Mutating a minibinder against a DUF4426 domain-containing protein

The target, a DUF4426 domain-containing protein from Gammaproteobacteria: MRVALSILLSLCLLGTAQAEQKQRFGNYDVHYSIVNTTFLKPDVAKAYGITRGDDRFILNISVRELQADGSDVARKSEVSGTVFNLIHRKSLDFQEIDERDAIYYIAQFTADNKEMLDFTLSIKPDSSARSYKLQFNKKLYTGK

The starting binder, 73 residues long: DAEREEAKRELRALARRLAENDPKFAGFSEEEIFDGLMYNYGFDPAKGLPPEQRLTIDQFLLVLRLERRAARQ

The predicted pose of the binder on its target:
Amino acid sequence: MRVALSILLSLCLLGTAQAEQKQRFGNYDVHYSIVNTTFLKPDVAKAYGITRGDDRFILNISVRELQADGSDVARKSEVSGTVFNLIHRKSLDFQEIDERDAIYYIAQFTADNKEMLDFTLSIKPDSSARSYKLQFNKKLYTGK
Amino acid sequence: DAEREEAKRELRALARRLAENDPKFAGFSEEEIFDGLMYNYGFDPAKGLPPEQRLTIDQFLLVLRLERRAARQ
Repeated sequence: MRVALSILLSLCLLGTAQAEQKQRFGNYDVHYSIVNTTFLKPDVAKAYGITRGDDRFILNISVRELQADGSDVARKSEVSGTVFNLIHRKSLDFQEIDERDAIYYIAQFTADNKEMLDFTLSIKPDSSARSYKLQFNKKLYTGK
Repeated sequence: DAEREEAKRELRALARRLAENDPKFAGFSEEEIFDGLMYNYGFDPAKGLPPEQRLTIDQFLLVLRLERRAARQ
């Protein structure tokens, strides 16, 4: 029992590293992830104007520029895009969160349980002359 | 009970490992990481959340950074 719980907790954090979502464009790694808003403490969600709910999510975009020494650095970027549910296409409203060694772009959206959503994003790092198109789909699960 | 206290010790040990060894958690203290683990795995007494949370590392880091920035008003 105790060993199984410890292994499970480790697998929940470490084992999901290979499920991390990113795409490389030239010298940039663009990381994208979705979090259900119920994982945010109520006062934290309020500080960012995020409505908590089982059907409410945030999309996070983080742009990292690869350096010659193998490290990466956060880059400010112009981030825009849409989410499509086979019926409606809605614009995502991104806010920039700048915290020293990280720069995040977060946007709220809603989804029904088991809904498949298509994301189409335009990302232009400030250090790049061009924009990059990031497309992915995601099946969303509500808590109930 | 003793089972719940053992789980909390395991979460603190995990938080220490992440703070000390994982470059993604650079700049986070063991205590910041531990508090986040406690909340997300349902060991916060005020919340009563279930322990089976399945955040990826990037999702957990997002939550931690939003929390830390909100605290720095």

The binder's third helix lay across target strand residues V35, N60, I97 and Y104 and the nearby helical residues L40, V44 and Y48. Its arginines R65, R68 and R72 formed salt bridges with target E99, while the second helix and the following loop met target F39, L40 and K41. All structures here were computed, and every verdict on binding is a prediction drawn from them, not a measurement. Each step mutated the best design so far, and only gains were carried forward.

1. K24→I, L62→D and R68→K were made together. Binder L62 had rested against target N60 and Y104, R68 had paired with target E99, and K24 had no lasting contact. The result was a large predicted loss, and the binder could not be placed reliably. Burying a carboxylate on a largely nonpolar surface is a plausible cause, though that mutation was not tested alone.

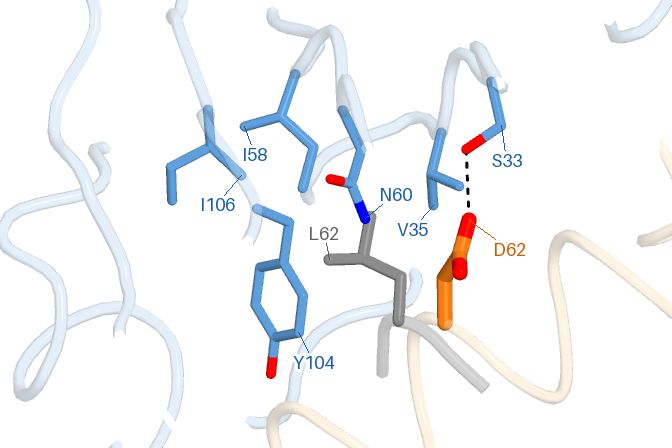
L62→D, with the old side chain gray, the new one orange, and target residues including V35, N60 and Y104 blue. Dashes in these pictures mark polar contacts in a single prediction; the text follows the consensus of the predictions, so the two can differ.

2. T56→Y changed a loop residue with no regular partner, alongside Q59→K and L66→H. Binder Q59 had hydrogen-bonded to the backbone of target I34, and L66 had leaned on target Y48 and I97. Predicted binding suffered a large loss. No dependable pose emerged, so the idea that histidine was too polar for the leucine's place remains an inference.

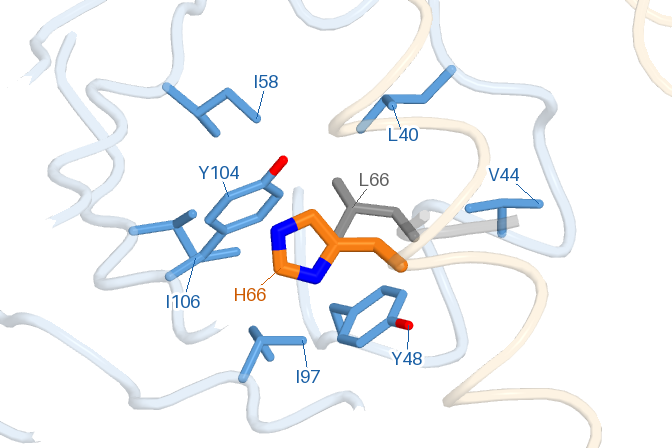
L66→H, laid onto the earlier design's pose, near target L40, Y48 and I97.

3. L66→F replaced the same leucine beside target Y48 and I97, and P51→A altered a loop position clear of the target. This gave a predicted loss. The phenylalanine reached target L40, Y48, I58 and I106, but the binder shifted, parting its L62 from target Y104 and its R65 from target E99. A rigid ring may have been hard to fit here.

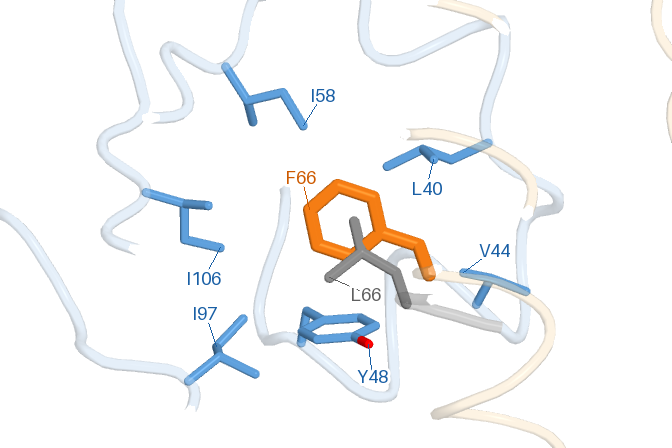
L66→F among target L40, Y48, I58 and I106.

4. D58→N removed a negative charge near target E20, while L61→M replaced a residue that grazed target Y104. A predicted loss followed. Binder N58 hydrogen-bonded to E20, yet farther along the helix R68 lost target E99 and A70 lost target Y48. Those distant costs apparently outweighed the local relief.

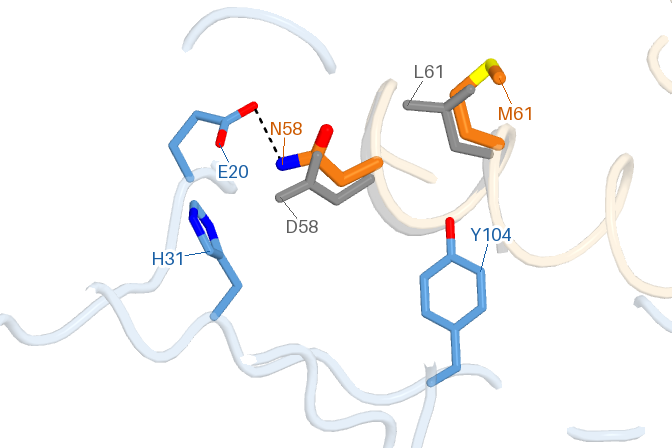
D58→N and L61→M with target E20, H31 and Y104.

5. Y41→L and F60→I changed residues without stable target contacts, and R72→F removed a salt bridge to target E99. The combination was a predicted loss. Its placement was too uncertain for contacts to explain why.

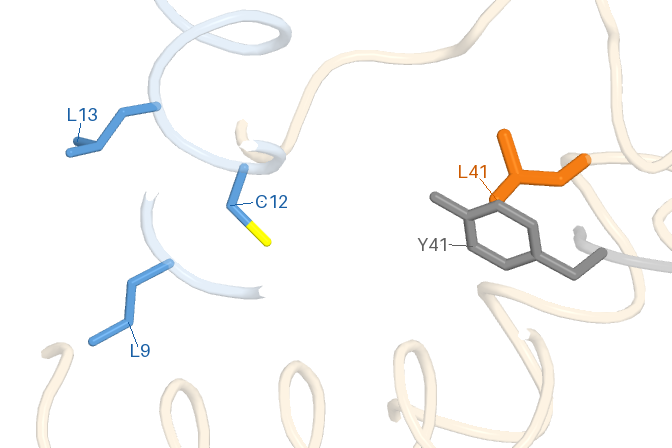
Y41→L near target L9, C12 and L13.

6. Q53→F and I57→L came next. Binder Q53 had lain against target F39, and I57 had only brushed target T16. Predicted binding was essentially unchanged. In a shifted pose, F53 met target S10 and L14 while binder R54 took over at F39, suggesting an even trade.

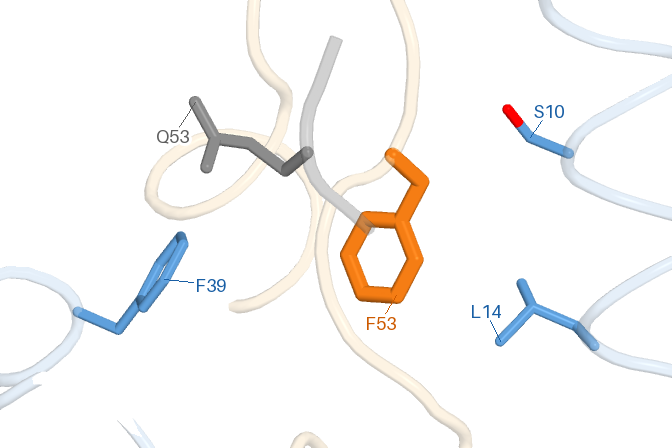
Q53→F with target S10, L14 and F39.

7. Y39→F removed the hydroxyl from a ring touching target L40 and K41, and L55→Y enlarged a residue on target F39. The prediction was a loss. Binder Y55 added target V35 and a hydrogen bond to the backbone of target N36, but the pose moved and binder R65 and R68 both left target E99. Either mutation could have unsettled the third helix.

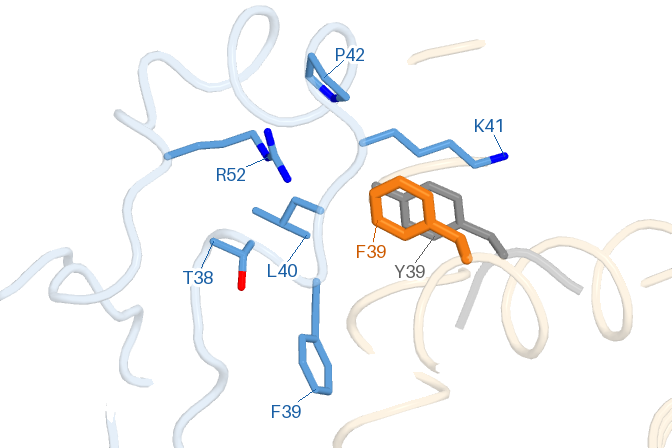
Binder Y39→F beside target F39, L40, K41 and R52.

8. E6→I and Y41→I put isoleucines where the binder had, respectively, skimmed target R2 and held no consistent contact. Neither a gain nor a loss was predicted. The binder shifted and its I41 met target L9, a nonpolar contact that seemed to add little.

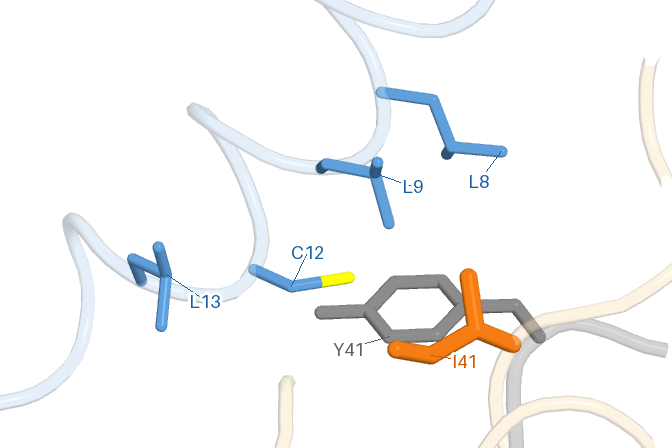
Y41→I near target L8, L9 and L13.

9. E10→D, Y39→I and L62→Y were combined. Binder E10 had been free of the target, Y39 had covered target L40 and K41, and L62 had sat on target N60 and Y104. They produced a predicted loss. Y62 extended to target V35 and I58, but I39 touched only target F39, and binder R65 and R68 lost their salt bridges. Removing the ring at 39 or burying a hydroxyl at 62 might have been responsible.

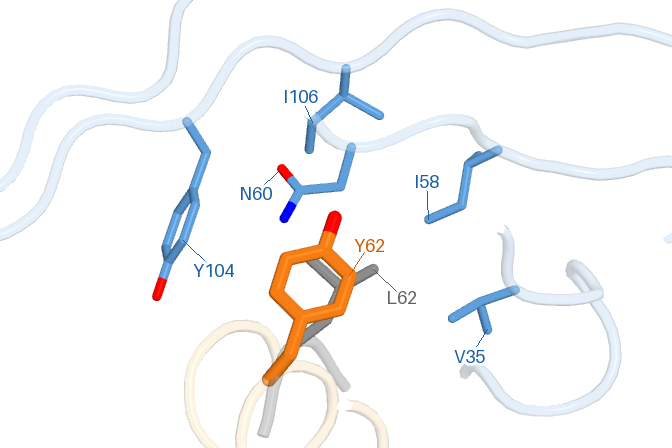
L62→Y against target V35, I58, N60 and Y104.

10. E67→R reversed a charge lying against target K41 and V44, and R4→N changed a residue outside the interface. The prediction held level. Binder R67 kept both contacts despite the like charge on K41, although the pose shifted. Packing by the side chain's carbon stem may matter more here than its charge.

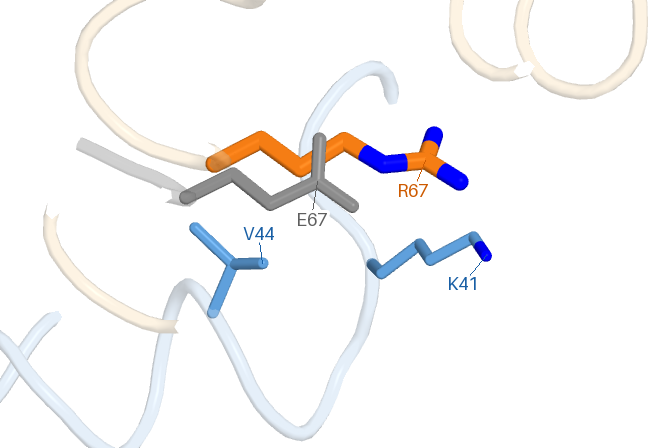
E67→R beside target K41 and V44.

11. P51→F, at a previously unengaged loop position, accompanied L66→M, by target Y48 and I97, and R68→S, at a salt bridge to target E99. Predicted binding stayed about the same. Binder M66 added target L40, I58 and I106, and F51 found target L5, but positions 65 and 68 no longer paired with target E99. Extra packing perhaps offset the lost charge pairs.

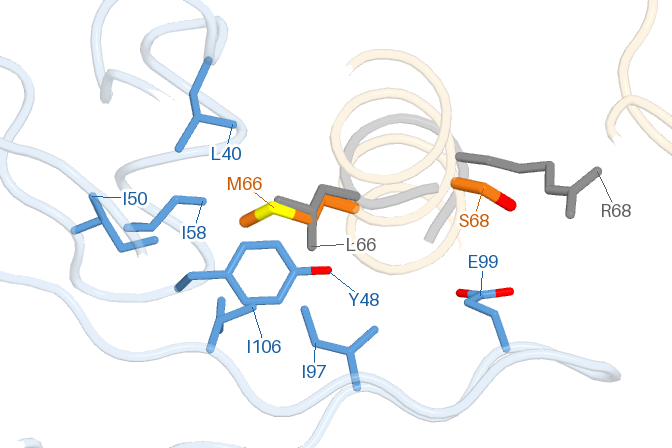
L66→M and R68→S with target Y48, I58, I97 and E99.

12. G48→P changed a loop residue with no target partner, and L62→F put a ring in place of the leucine on target N60 and Y104. This brought a predicted gain, and both mutations were kept. With the pose adjusted, binder F62 spanned target V35, I58, N60, Y104 and I106. A broad nonpolar ring probably suited this patch better than aspartate or tyrosine, though proline may also have helped by stiffening the loop.

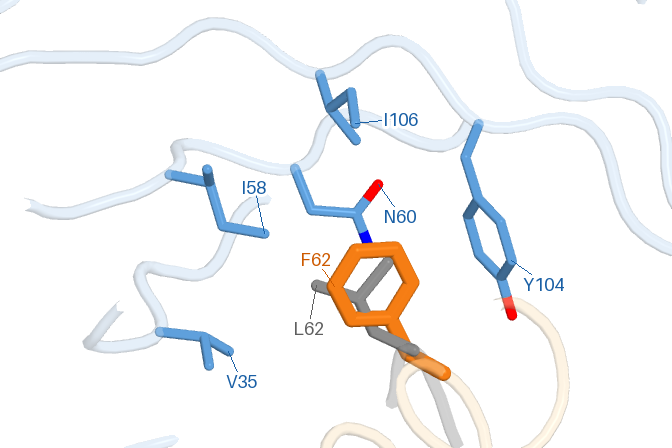
L62→F against target V35, I58, N60, Y104 and I106.

13. E10→Q, N40→I and R69→H were added to that design. Binder E10 and N40 had only grazed target S6 and F39, respectively, while R69 had lain along target I97 and E99. Another gain was predicted, making this the best design so far. Q10 met target L5, I40 settled on target F39, and H69 hydrogen-bonded to target Y48. Binder R65 also regained its salt bridge. Both the nonpolar cover and the new hydrogen bond could have contributed.

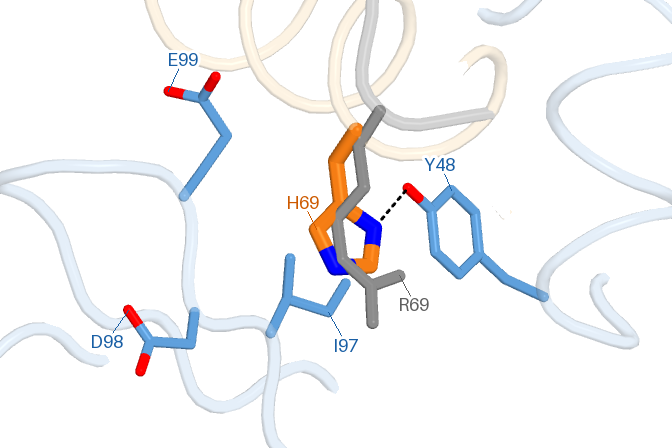
R69→H with target Y48, I97 and E99.

14. L55→Q made a residue on target F39 polar, and E67→A trimmed one that had touched target V44 and paired with target K41. The pair registered a predicted loss. Binder Q55 still reached F39, but A67 scarcely met V44 and the salt bridge was gone. Poorer packing at either position could account for it.

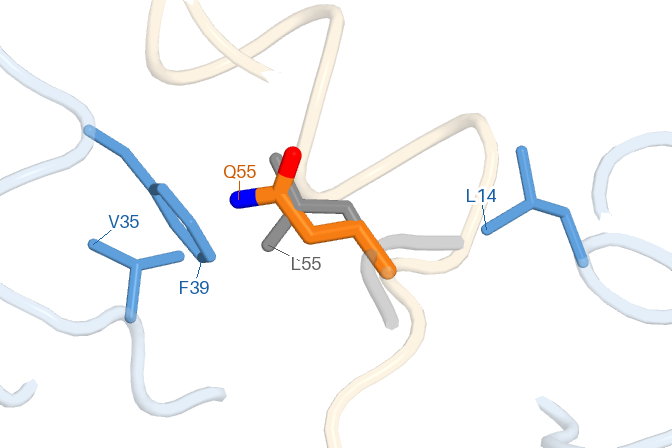
L55→Q near target L14, V35 and F39.

15. Y41→H and Q59→E followed. Binder Y41 had by now been resting on target L11 and C12, and Q59 had hydrogen-bonded to target S33 and the I34 backbone. The outcome was a predicted gain, so both were carried forward. H41 retained target L11, and E59 lay against target S33 and V35 without those hydrogen bonds. These contacts do not explain the improvement.

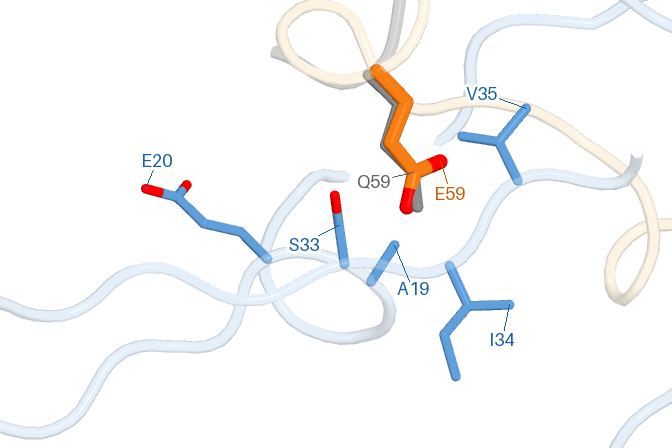
Q59→E beside target S33, I34 and V35.

16. E6→D shortened a residue at the fringe of target A4, and L55→F enlarged one lying on target V35 and F39. A large loss was predicted. Binder F55 kept only F39, the pose shifted, and binder I40 came away from that same target ring. As with tyrosine in step 7, an aromatic at 55 may have crowded the site.

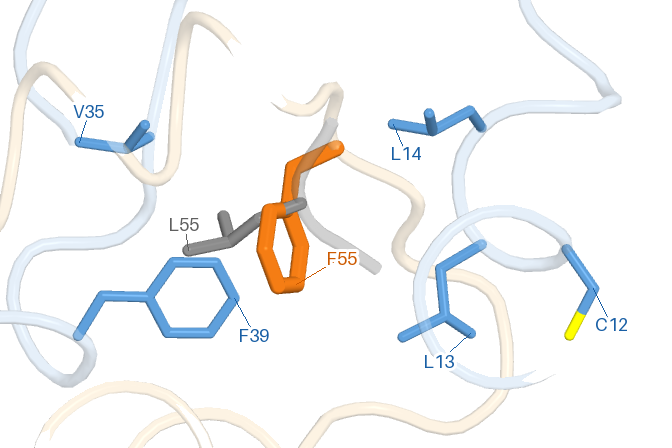
L55→F with target L14, V35 and F39.

17. Q10→N shortened a residue on target I7 and L8, while R68→K replaced an arginine paired with target E99 and close to target R100. Predicted binding hardly moved. Binder N10 met target L9, K68 kept only a glancing contact with target E99, and R65 lost its salt bridge there. New hydrogen bonds, from binder R65 to target Y104 and binder H69 to E99, may have compensated.

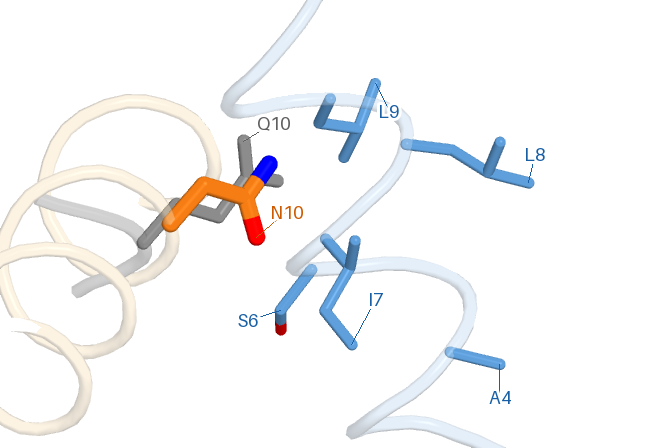
Q10→N near target I7, L8 and L9.

18. Y39→D was paired with E59→Y. Binder Y39 had covered target F39, L40 and K41 and hydrogen-bonded to target R52 and the L40 backbone; E59 had touched target S33 and V35. The predicted loss was large. D39 barely reached target K41, Y59 lay on target V35 and F39, and in the altered pose binder D35, I40 and L49 lost their partners. Losing the tyrosine at 39 likely undid this cluster, although the mutation at 59 may share the blame.

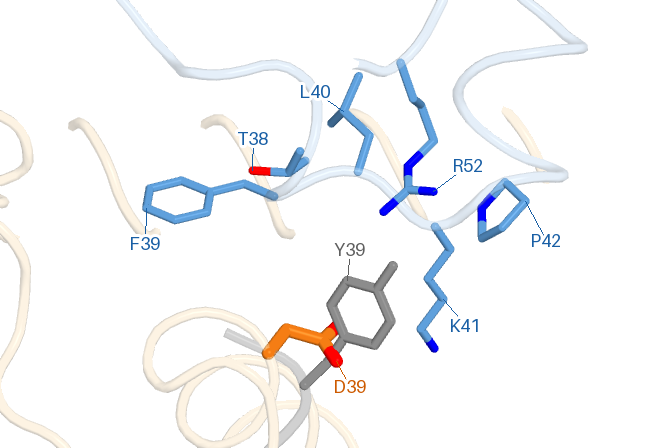
Binder Y39→D beside target F39, L40, K41 and R52.

19. H41→V replaced a residue on target L11, and L55→V shortened the leucine on target V35 and F39. This led to a predicted loss. Binder V41 only brushed L11, V55 no longer reached V35, and binder L49 left target F39. Valine was probably too short at one or both positions.

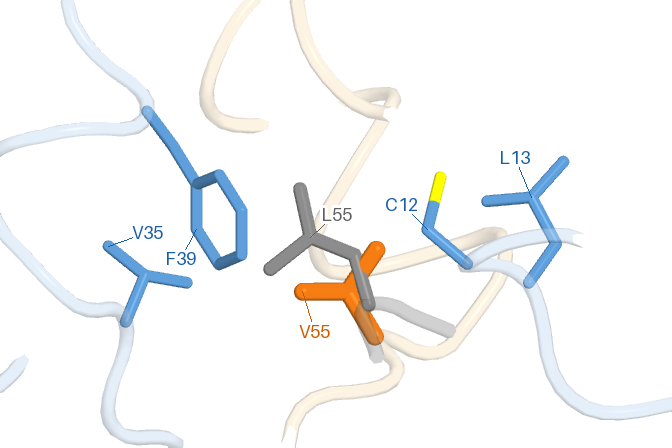
L55→V with target V35 and F39.

The best design overall came from step 15 and showed a large predicted gain over the start. It carried E10→Q, N40→I, Y41→H, G48→P, Q59→E, L62→F and R69→H.

Its sequence: DAEREEAKRQLRALARRLAENDPKFAGFSEEEIFDGLMYIHGFDPAKPLPPEQRLTIDEFLFVLRLERHAARQ

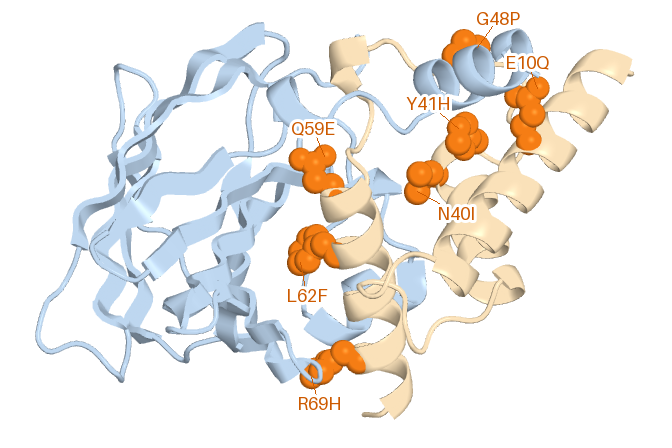
The whole final complex, with the target pale blue, the binder pale orange and side chains that differ from the start as orange spheres.

Because mutations always came in groups, preferences at single positions are inferred. On the binder's third helix, the predictions favored phenylalanine at 62 for the target patch around V35, I58, Y104 and I106. Beside target Y48 and I97, they favored leucine or methionine at 66 and a hydrogen-bonding histidine at 69. A long side chain of either charge suited binder position 67, and glutamate at 59 accompanied a gain. Binder arginines 65 and 68 complemented target E99, though those salt bridges could be traded for other contacts.

Around target F39, L40 and K41, the predictions favored a binder with tyrosine at 39, isoleucine at 40 and leucine at 55, supported by L49 and the salt bridge from D35. They argued against aspartate or tyrosine at 62, phenylalanine or histidine at 66, alanine at 67, replacing the tyrosine at 39, and making position 55 aromatic, shorter or polar.